The binder covers a patch of PilP, a type IV pilus biogenesis protein from Xanthomonadales, where a hydrophobic loop lies beside a more polar area bearing two arginines. All structures and binding effects described here are inferred by computation, not observed in experiments.

The target sequence is: MRCFSFSLLWLFSLPLAAQPATHPCAAVAVPAERLACYDQAFPPPPEVHEAANERARADFGFDQPRESLRNPGQAVEQADPQGIESTVIRVDHGRNGRSFNLENGQVWTQTDARSGGQVQPGDSVQVRKAILAGYQLVTPNGVVLRVRRTR

The starting design, a 63-residue minibinder, is: QYDREYKVLTPAEFEQAEAELKAEGRPVYIIEENGNETLYYVRLDDENYYIISSGDKVTVYVD

Co-folded model of the target and the binder:
Amino acid sequence: MRCFSFSLLWLFSLPLAAQPATHPCAAVAVPAERLACYDQAFPPPPEVHEAANERARADFGFDQPRESLRNPGQAVEQADPQGIESTVIRVDHGRNGRSFNLENGQVWTQTDARSGGQVQPGDSVQVRKAILAGYQLVTPNGVVLRVRRTR
Amino acid sequence: QYDREYKVLTPAEFEQAEAELKAEGRPVYIIEENGNETLYYVRLDDENYYIISSGDKVTVYVD
């Protein structure tokens, strides 16, 4: 009598089915850092960066800081402009100083009583972040005016 | 007593900020010096800024 032992049960000690590969970025716990990881692996197309730049310029001068300075993961998604440049289309004079209406649709109003620095419609101006606080408008003659965004 | 923390600067950034304010003719006052800390005050845009400089960071408060 010949025993045919367990050829049916022993044939298929197969290894576990291969698990789906997970991308190393999926293990990053902080959501902003996880996104930065994926963006480095799969760079966004240029139009994503262009849209981020346009949003950043449109929001320039509003009080809420963007997280890109505090959150390195967001630097891939958003520009953080330190300044903008535009042409003045109108200068309104008020009790608090001049308001500069720019071709880009922004309005910037003086926060100090400085009367120097001639600005006329058609002039190109730069608006930039000051290091300590607030914003500066640089006139064509190089005079620095402190301003805030009012529209 | 200060209203809220506004931002944190490196010592190099604060040195540049002082130079910028000086070039604009804006006084930055030393209020207090205690060992390794210095308290500064500046008035900008009708706001009061208090700056605590320690050896490795500079904290700006608005009141």

The target's hydrophobic loop runs through Ala130, Ile131, Leu132 and Ala133, and meets the binder's first helix and several strands. The polar area includes Thr111, Asp112, Arg114, Gln136 and Arg146. Each variant makes one or more swaps in the running best, initially the starting design.

## Y6S/L44A/D45E

The binder's Tyr6, in strand 1, rests on target Ala133. Leu44, in strand 3, leans on target Arg146, while the adjoining loop's Asp45 forms a salt bridge with that arginine and a hydrogen bond with target Thr111. What do these swaps mean for binding?

Predicted binding drops sharply, and no reliable pose emerges. Shrinking two contact residues while lengthening the acid may undo the fit, though their effects cannot be separated.

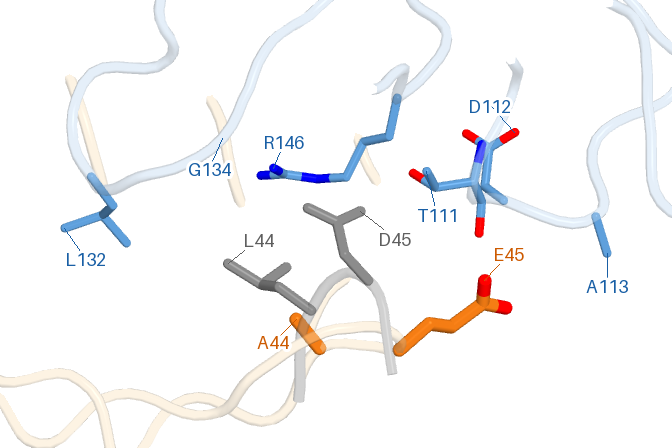
D45E and L44A, old side chains gray and new ones orange, with target residues including Thr111 and Arg146 in blue. Here and below, any dashes link polar atoms that lie close in one sampled model; the text follows the consensus of the predictions, so the two can differ.

## K7M/E13K/A17R

Binder Lys7, in strand 1, hydrogen-bonds to the backbone of target Ile131 and Leu132. On the binder's helix, Ala17 nestles against both and Glu13 grazes Ile131. Do these swaps improve binding or spoil it?

They are predicted to spoil it badly, leaving the binder's placement uncertain. One plausible cause is a bulky, charged arginine where alanine meets the hydrophobic loop.

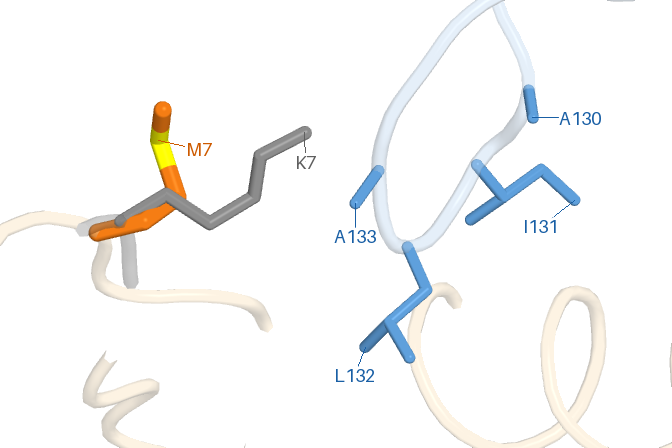
K7M, overlaid on the earlier pose, beside target residues Ala130 to Ala133.

## A19E

Ala19, on the binder's helix, has no lasting contact with the target. Does A19E outperform the running best?

Yes, predicted binding improves, and the swap is carried forward. Glu19 makes no steady contact either, but binder Leu9 and Gln16 now reach target Ile131, and binder Glu20 adds a backbone hydrogen bond to target Gln136. Binder Arg26 stops leaning on target Arg146. The effect seems indirect, perhaps a shift in how the helix sits.

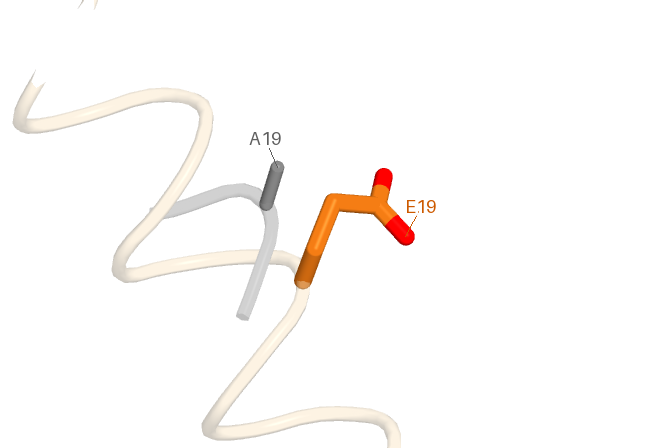
A19E, with no target residue near enough to show.

## E5N/E20D/I51N

The binder's Glu20 lies against target Ala130 and Ile131, with hydrogen bonds to Ile131 and Gln136. Its Ile51, in strand 4, touches target Leu132, while Glu5, in strand 1, has no steady partner. After these swaps, how well does it bind?

Probably far less well, as the model finds no dependable pose. Aspartate may be too short to replace glutamate, and asparagine is a poor partner for leucine.

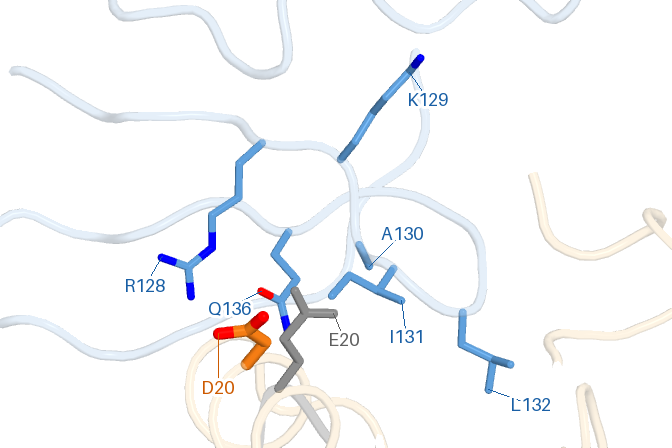
E20D, overlaid on the earlier pose, near target Ala130, Ile131 and Gln136.

## T59N

Binder Thr59, in strand 5, makes no consistent target contact. What is the consequence of T59N?

Predicted binding is greatly reduced, with no convincing complex. The contacts do not explain this. Threonine suits strands better than asparagine does, so the binder's own structure may suffer.

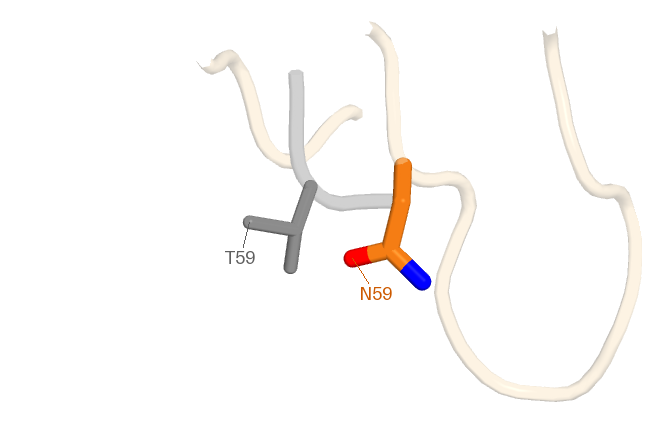
T59N, with no target residue close enough to draw.

## E5R/Q16S/V60I

Gln16, on the binder's helix, meets target Ile131, and Val60, in strand 5, meets target Leu132. Binder Glu5 has no regular partner. Does this trio help or hurt?

It is predicted to hurt greatly, and the pose becomes unreliable. Serine may fall short of the loop or isoleucine may crowd it, but the charge reversal could also matter.

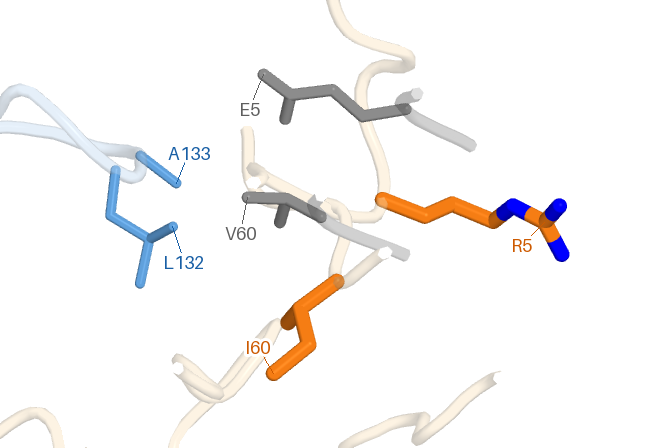
E5R and V60I, overlaid on the earlier pose, with target Leu132 and Ala133.

## I30V

Binder Ile30, in strand 2, has no stable contact with the target. Does I30V beat the running best?

No, predicted binding is on par, and isoleucine stays. Valine does not engage the target either, which may be why losing a methyl group matters little.

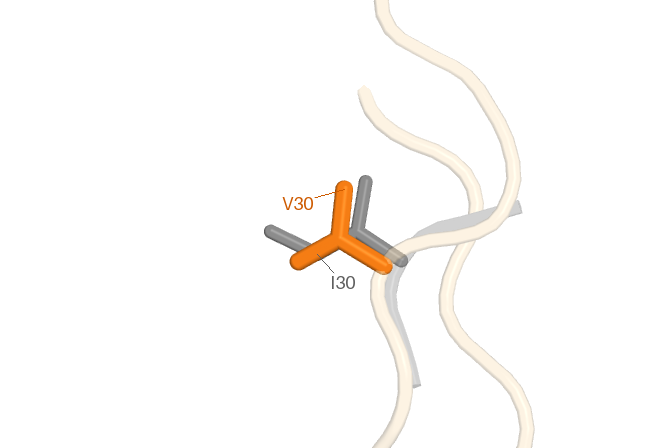
I30V, with no target residue within drawing range.

## Y49F

Binder Tyr49, in strand 4, sits against target Ala133. How well does the binder do after Y49F?

About as well as before in the prediction, so tyrosine remains. Phenylalanine touches target Leu132 as well as Ala133, while binder Glu24 loses some contact with target Gln136. The hydroxyl appears dispensable.

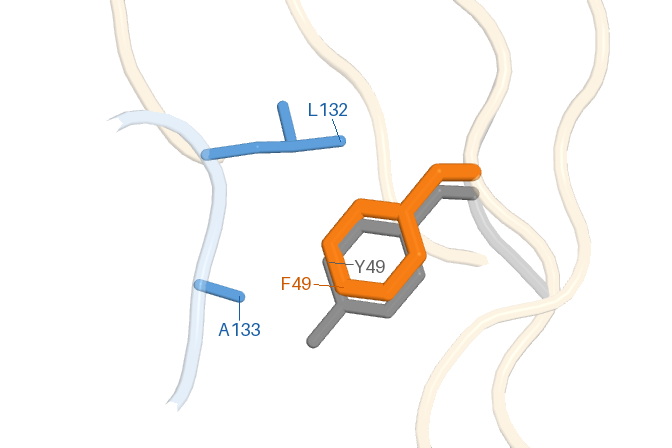
Y49F beside target Leu132 and Ala133.

## Y6H/Q16L/G25R

In the running best, Tyr6 no longer has a steady contact, Gln16 rests on target Ile131, and the loop residue Gly25 brushes target Arg114. What do these swaps do to binding?

They enhance predicted binding, and all three are carried forward. His6 hydrogen-bonds to the backbone of target Leu132, Leu16 offers Ile131 a hydrophobic partner, and Arg25 still only skims Arg114. Binder Ala23 loosens its hold on target Arg114 and Val144. The new bond and greasier contact may both help, but this variant cannot divide the credit.

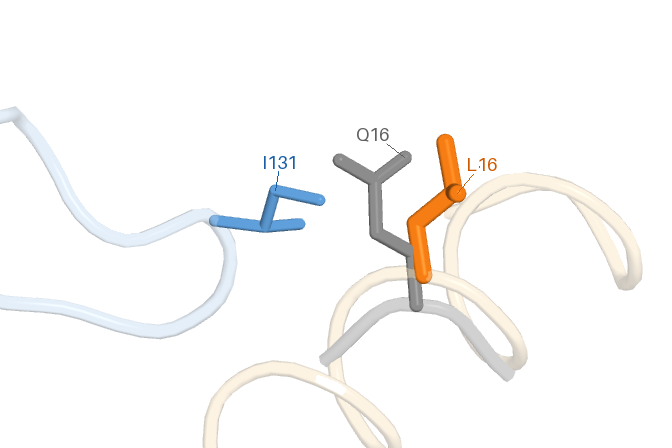
Q16L beside target Ile131.

## E20W/A23M/R25M

Binder Glu20 hydrogen-bonds to target Ile131 and Gln136. Ala23, on the same helix, just reaches target Val144, and Arg25 grazes target Arg114. Do these swaps tend to improve binding or spoil it?

They spoil it severely in the model, which settles on no clear pose. Tryptophan may be too large for the space Glu20 fills, although either methionine could contribute.

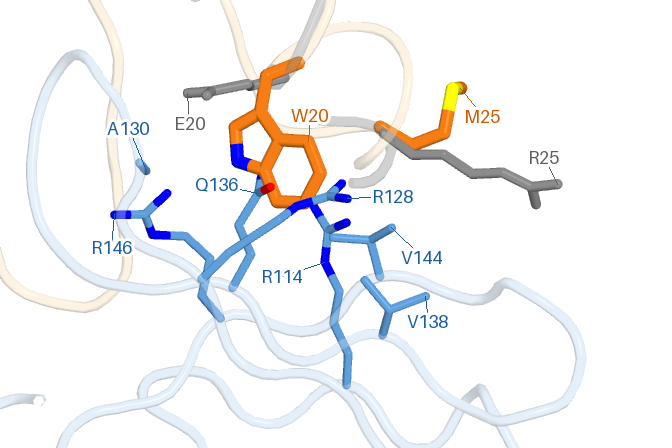
E20W and R25M, overlaid on the earlier pose, near target Arg114, Ala130, Gln136 and Val144.

## A17E

Ala17, on the binder's helix, tucks against target Ile131 and Leu132. Does A17E outperform the running best?

No, it is predicted to bind far worse, without a trustworthy pose. A larger, charged side chain probably cannot fit against these hydrophobic residues, which agrees with the earlier variant containing A17R.

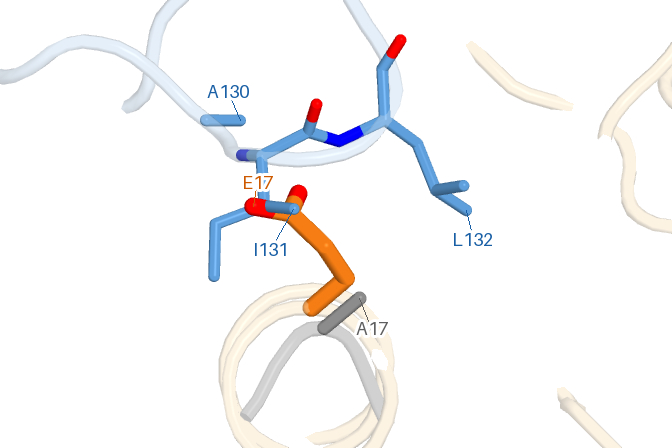
A17E, overlaid on the earlier pose, with target Ala130, Ile131 and Leu132.

## E24N

Glu24, at the end of the binder's helix, forms a salt bridge with target Arg146, hydrogen-bonds to Gln136, touches Val144 and makes a backbone hydrogen bond to Arg114. After E24N, how well does the binder hold on?

Less well, by prediction. Asn24 keeps only the Val144 contact, and binder Leu9, Leu16 and Ala17 lose contacts with the hydrophobic loop. Glutamate's reach and charge seem to steady the wider interface.

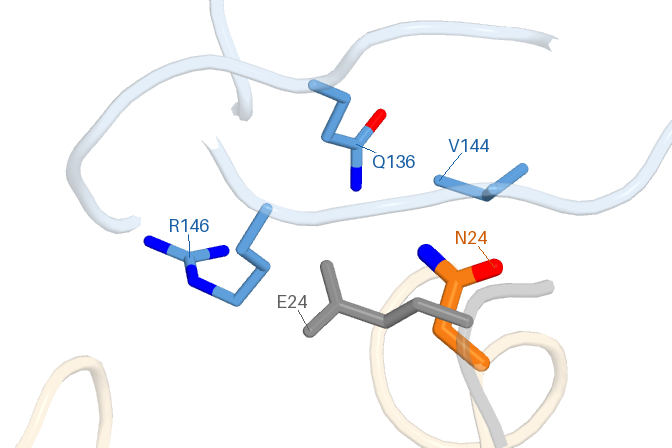
E24N with target Gln136, Val144 and Arg146.

## R25G

Binder Arg25 makes only glancing contact with target Arg114. What follows from restoring glycine?

Predicted binding is reduced, suggesting that G25R contributes to the earlier gain. Gly25 has no steady contact, binder Ala17 and Leu21 part from target Leu132, and binder Glu24 leaves target Val144. Glycine may make the binder's loop too flexible.

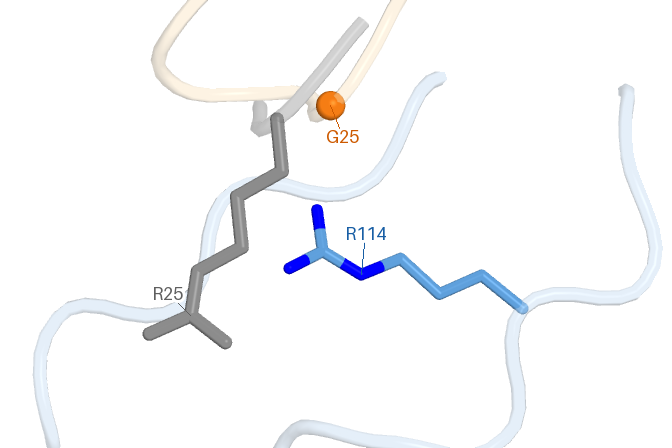
R25G beside target Arg114.

## L9M/E24R/V42K

Binder Leu9, in strand 1, lies against target Ile131, and Glu24 pairs with target Arg146. Val42, in the binder's strand 3, lightly touches target Leu132. Do these swaps help or harm binding?

They are predicted to harm it greatly, and no credible pose remains. Arg24 would face a like charge, and Lys42 would bring a charge near the hydrophobic loop, though no swap is isolated here.

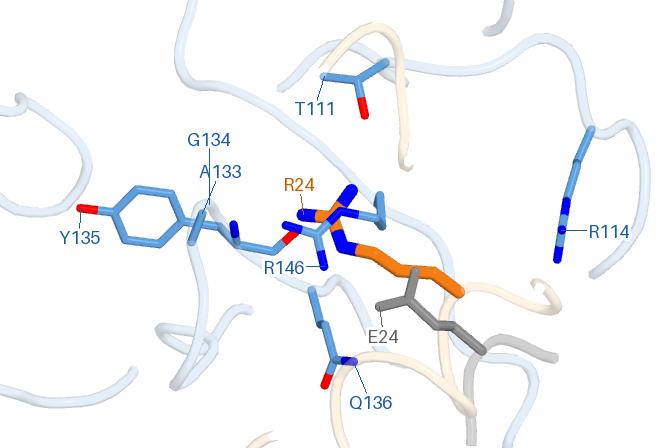
E24R, overlaid on the earlier pose, near target Arg114, Gln136 and Arg146.

## R26E

Arg26, in a binder loop, forms a salt bridge with target Asp112 but also sits near the positive Arg114 and Arg146. Does R26E beat the running best?

No, its predicted binding is weaker. Glu26 touches target Arg146 but lies near the negative Asp112, and binder Ala17 and Leu21 lose contact with target Leu132. Repulsion between the acids may nudge the binder out of position.

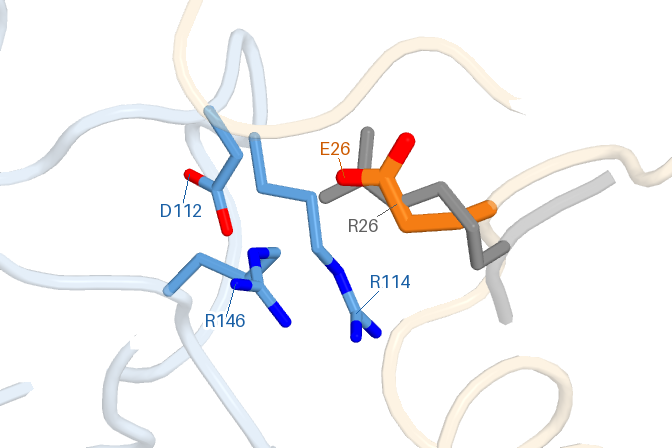
R26E among target Asp112, Arg114 and Arg146.

## R26A

This swap removes the charge that binder Arg26 presents to target Asp112. How well does the variant bind?

About as well as before, the model suggests, so arginine stays. Ala26 has no steady contact. Binder Ala23 and Arg25 engage target Arg114, while Glu24 loses its backbone bond there. The salt bridge looks expendable, perhaps because nearby positive charges offset it, so R26E probably suffers from the added acid.

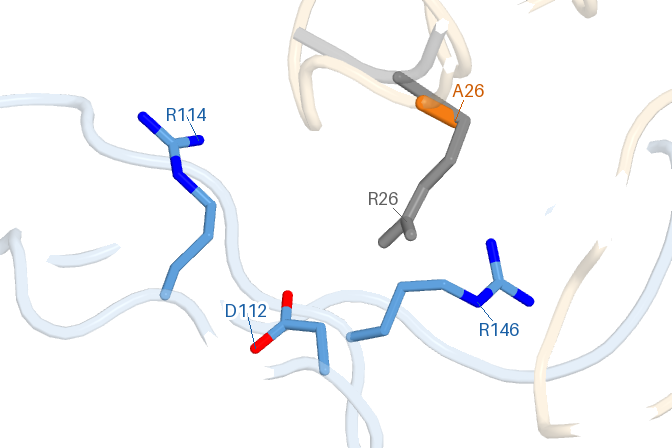
R26A among target Asp112, Arg114 and Arg146.

## What this surface asks of a binder

The best design overall carries Y6H/Q16L/A19E/G25R and is predicted to bind far better than the start, with a confidently modelled interface.

Its sequence is: QYDREHKVLTPAEFELAEEELKAERRPVYIIEENGNETLYYVRLDDENYYIISSGDKVTVYVD

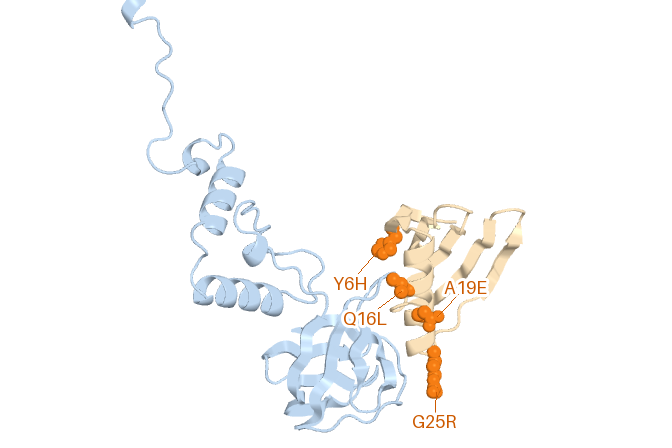
The final complex, with the target pale blue, the binder pale orange and side chains changed from the start as orange spheres.

The predictions favor hydrophobic cover for target Ile131 and Leu132, supplied by binder Leu9, Leu16, Leu21, Leu44, Ile51 and Val60, with a small alanine at position 17. Binder His6, Lys7 and Glu20 add hydrogen bonds to that loop's backbone, and either tyrosine or phenylalanine at position 49 covers target Ala133. Many of these roles rest on modelled contacts or combined swaps, so they are less certain than those tested singly.

On the polar side, the predictions favor glutamate at binder position 24, which joins Asp45 in pairing with target Arg146. Binder position 26 accepts arginine or alanine. Glu19, Arg25 and Thr59 are worth keeping despite having little or no direct contact. The changes to avoid are a large, charged residue at 17, a shorter neutral one (and probably a positive one) at 24, glycine at 25, glutamate at 26 and asparagine at 59.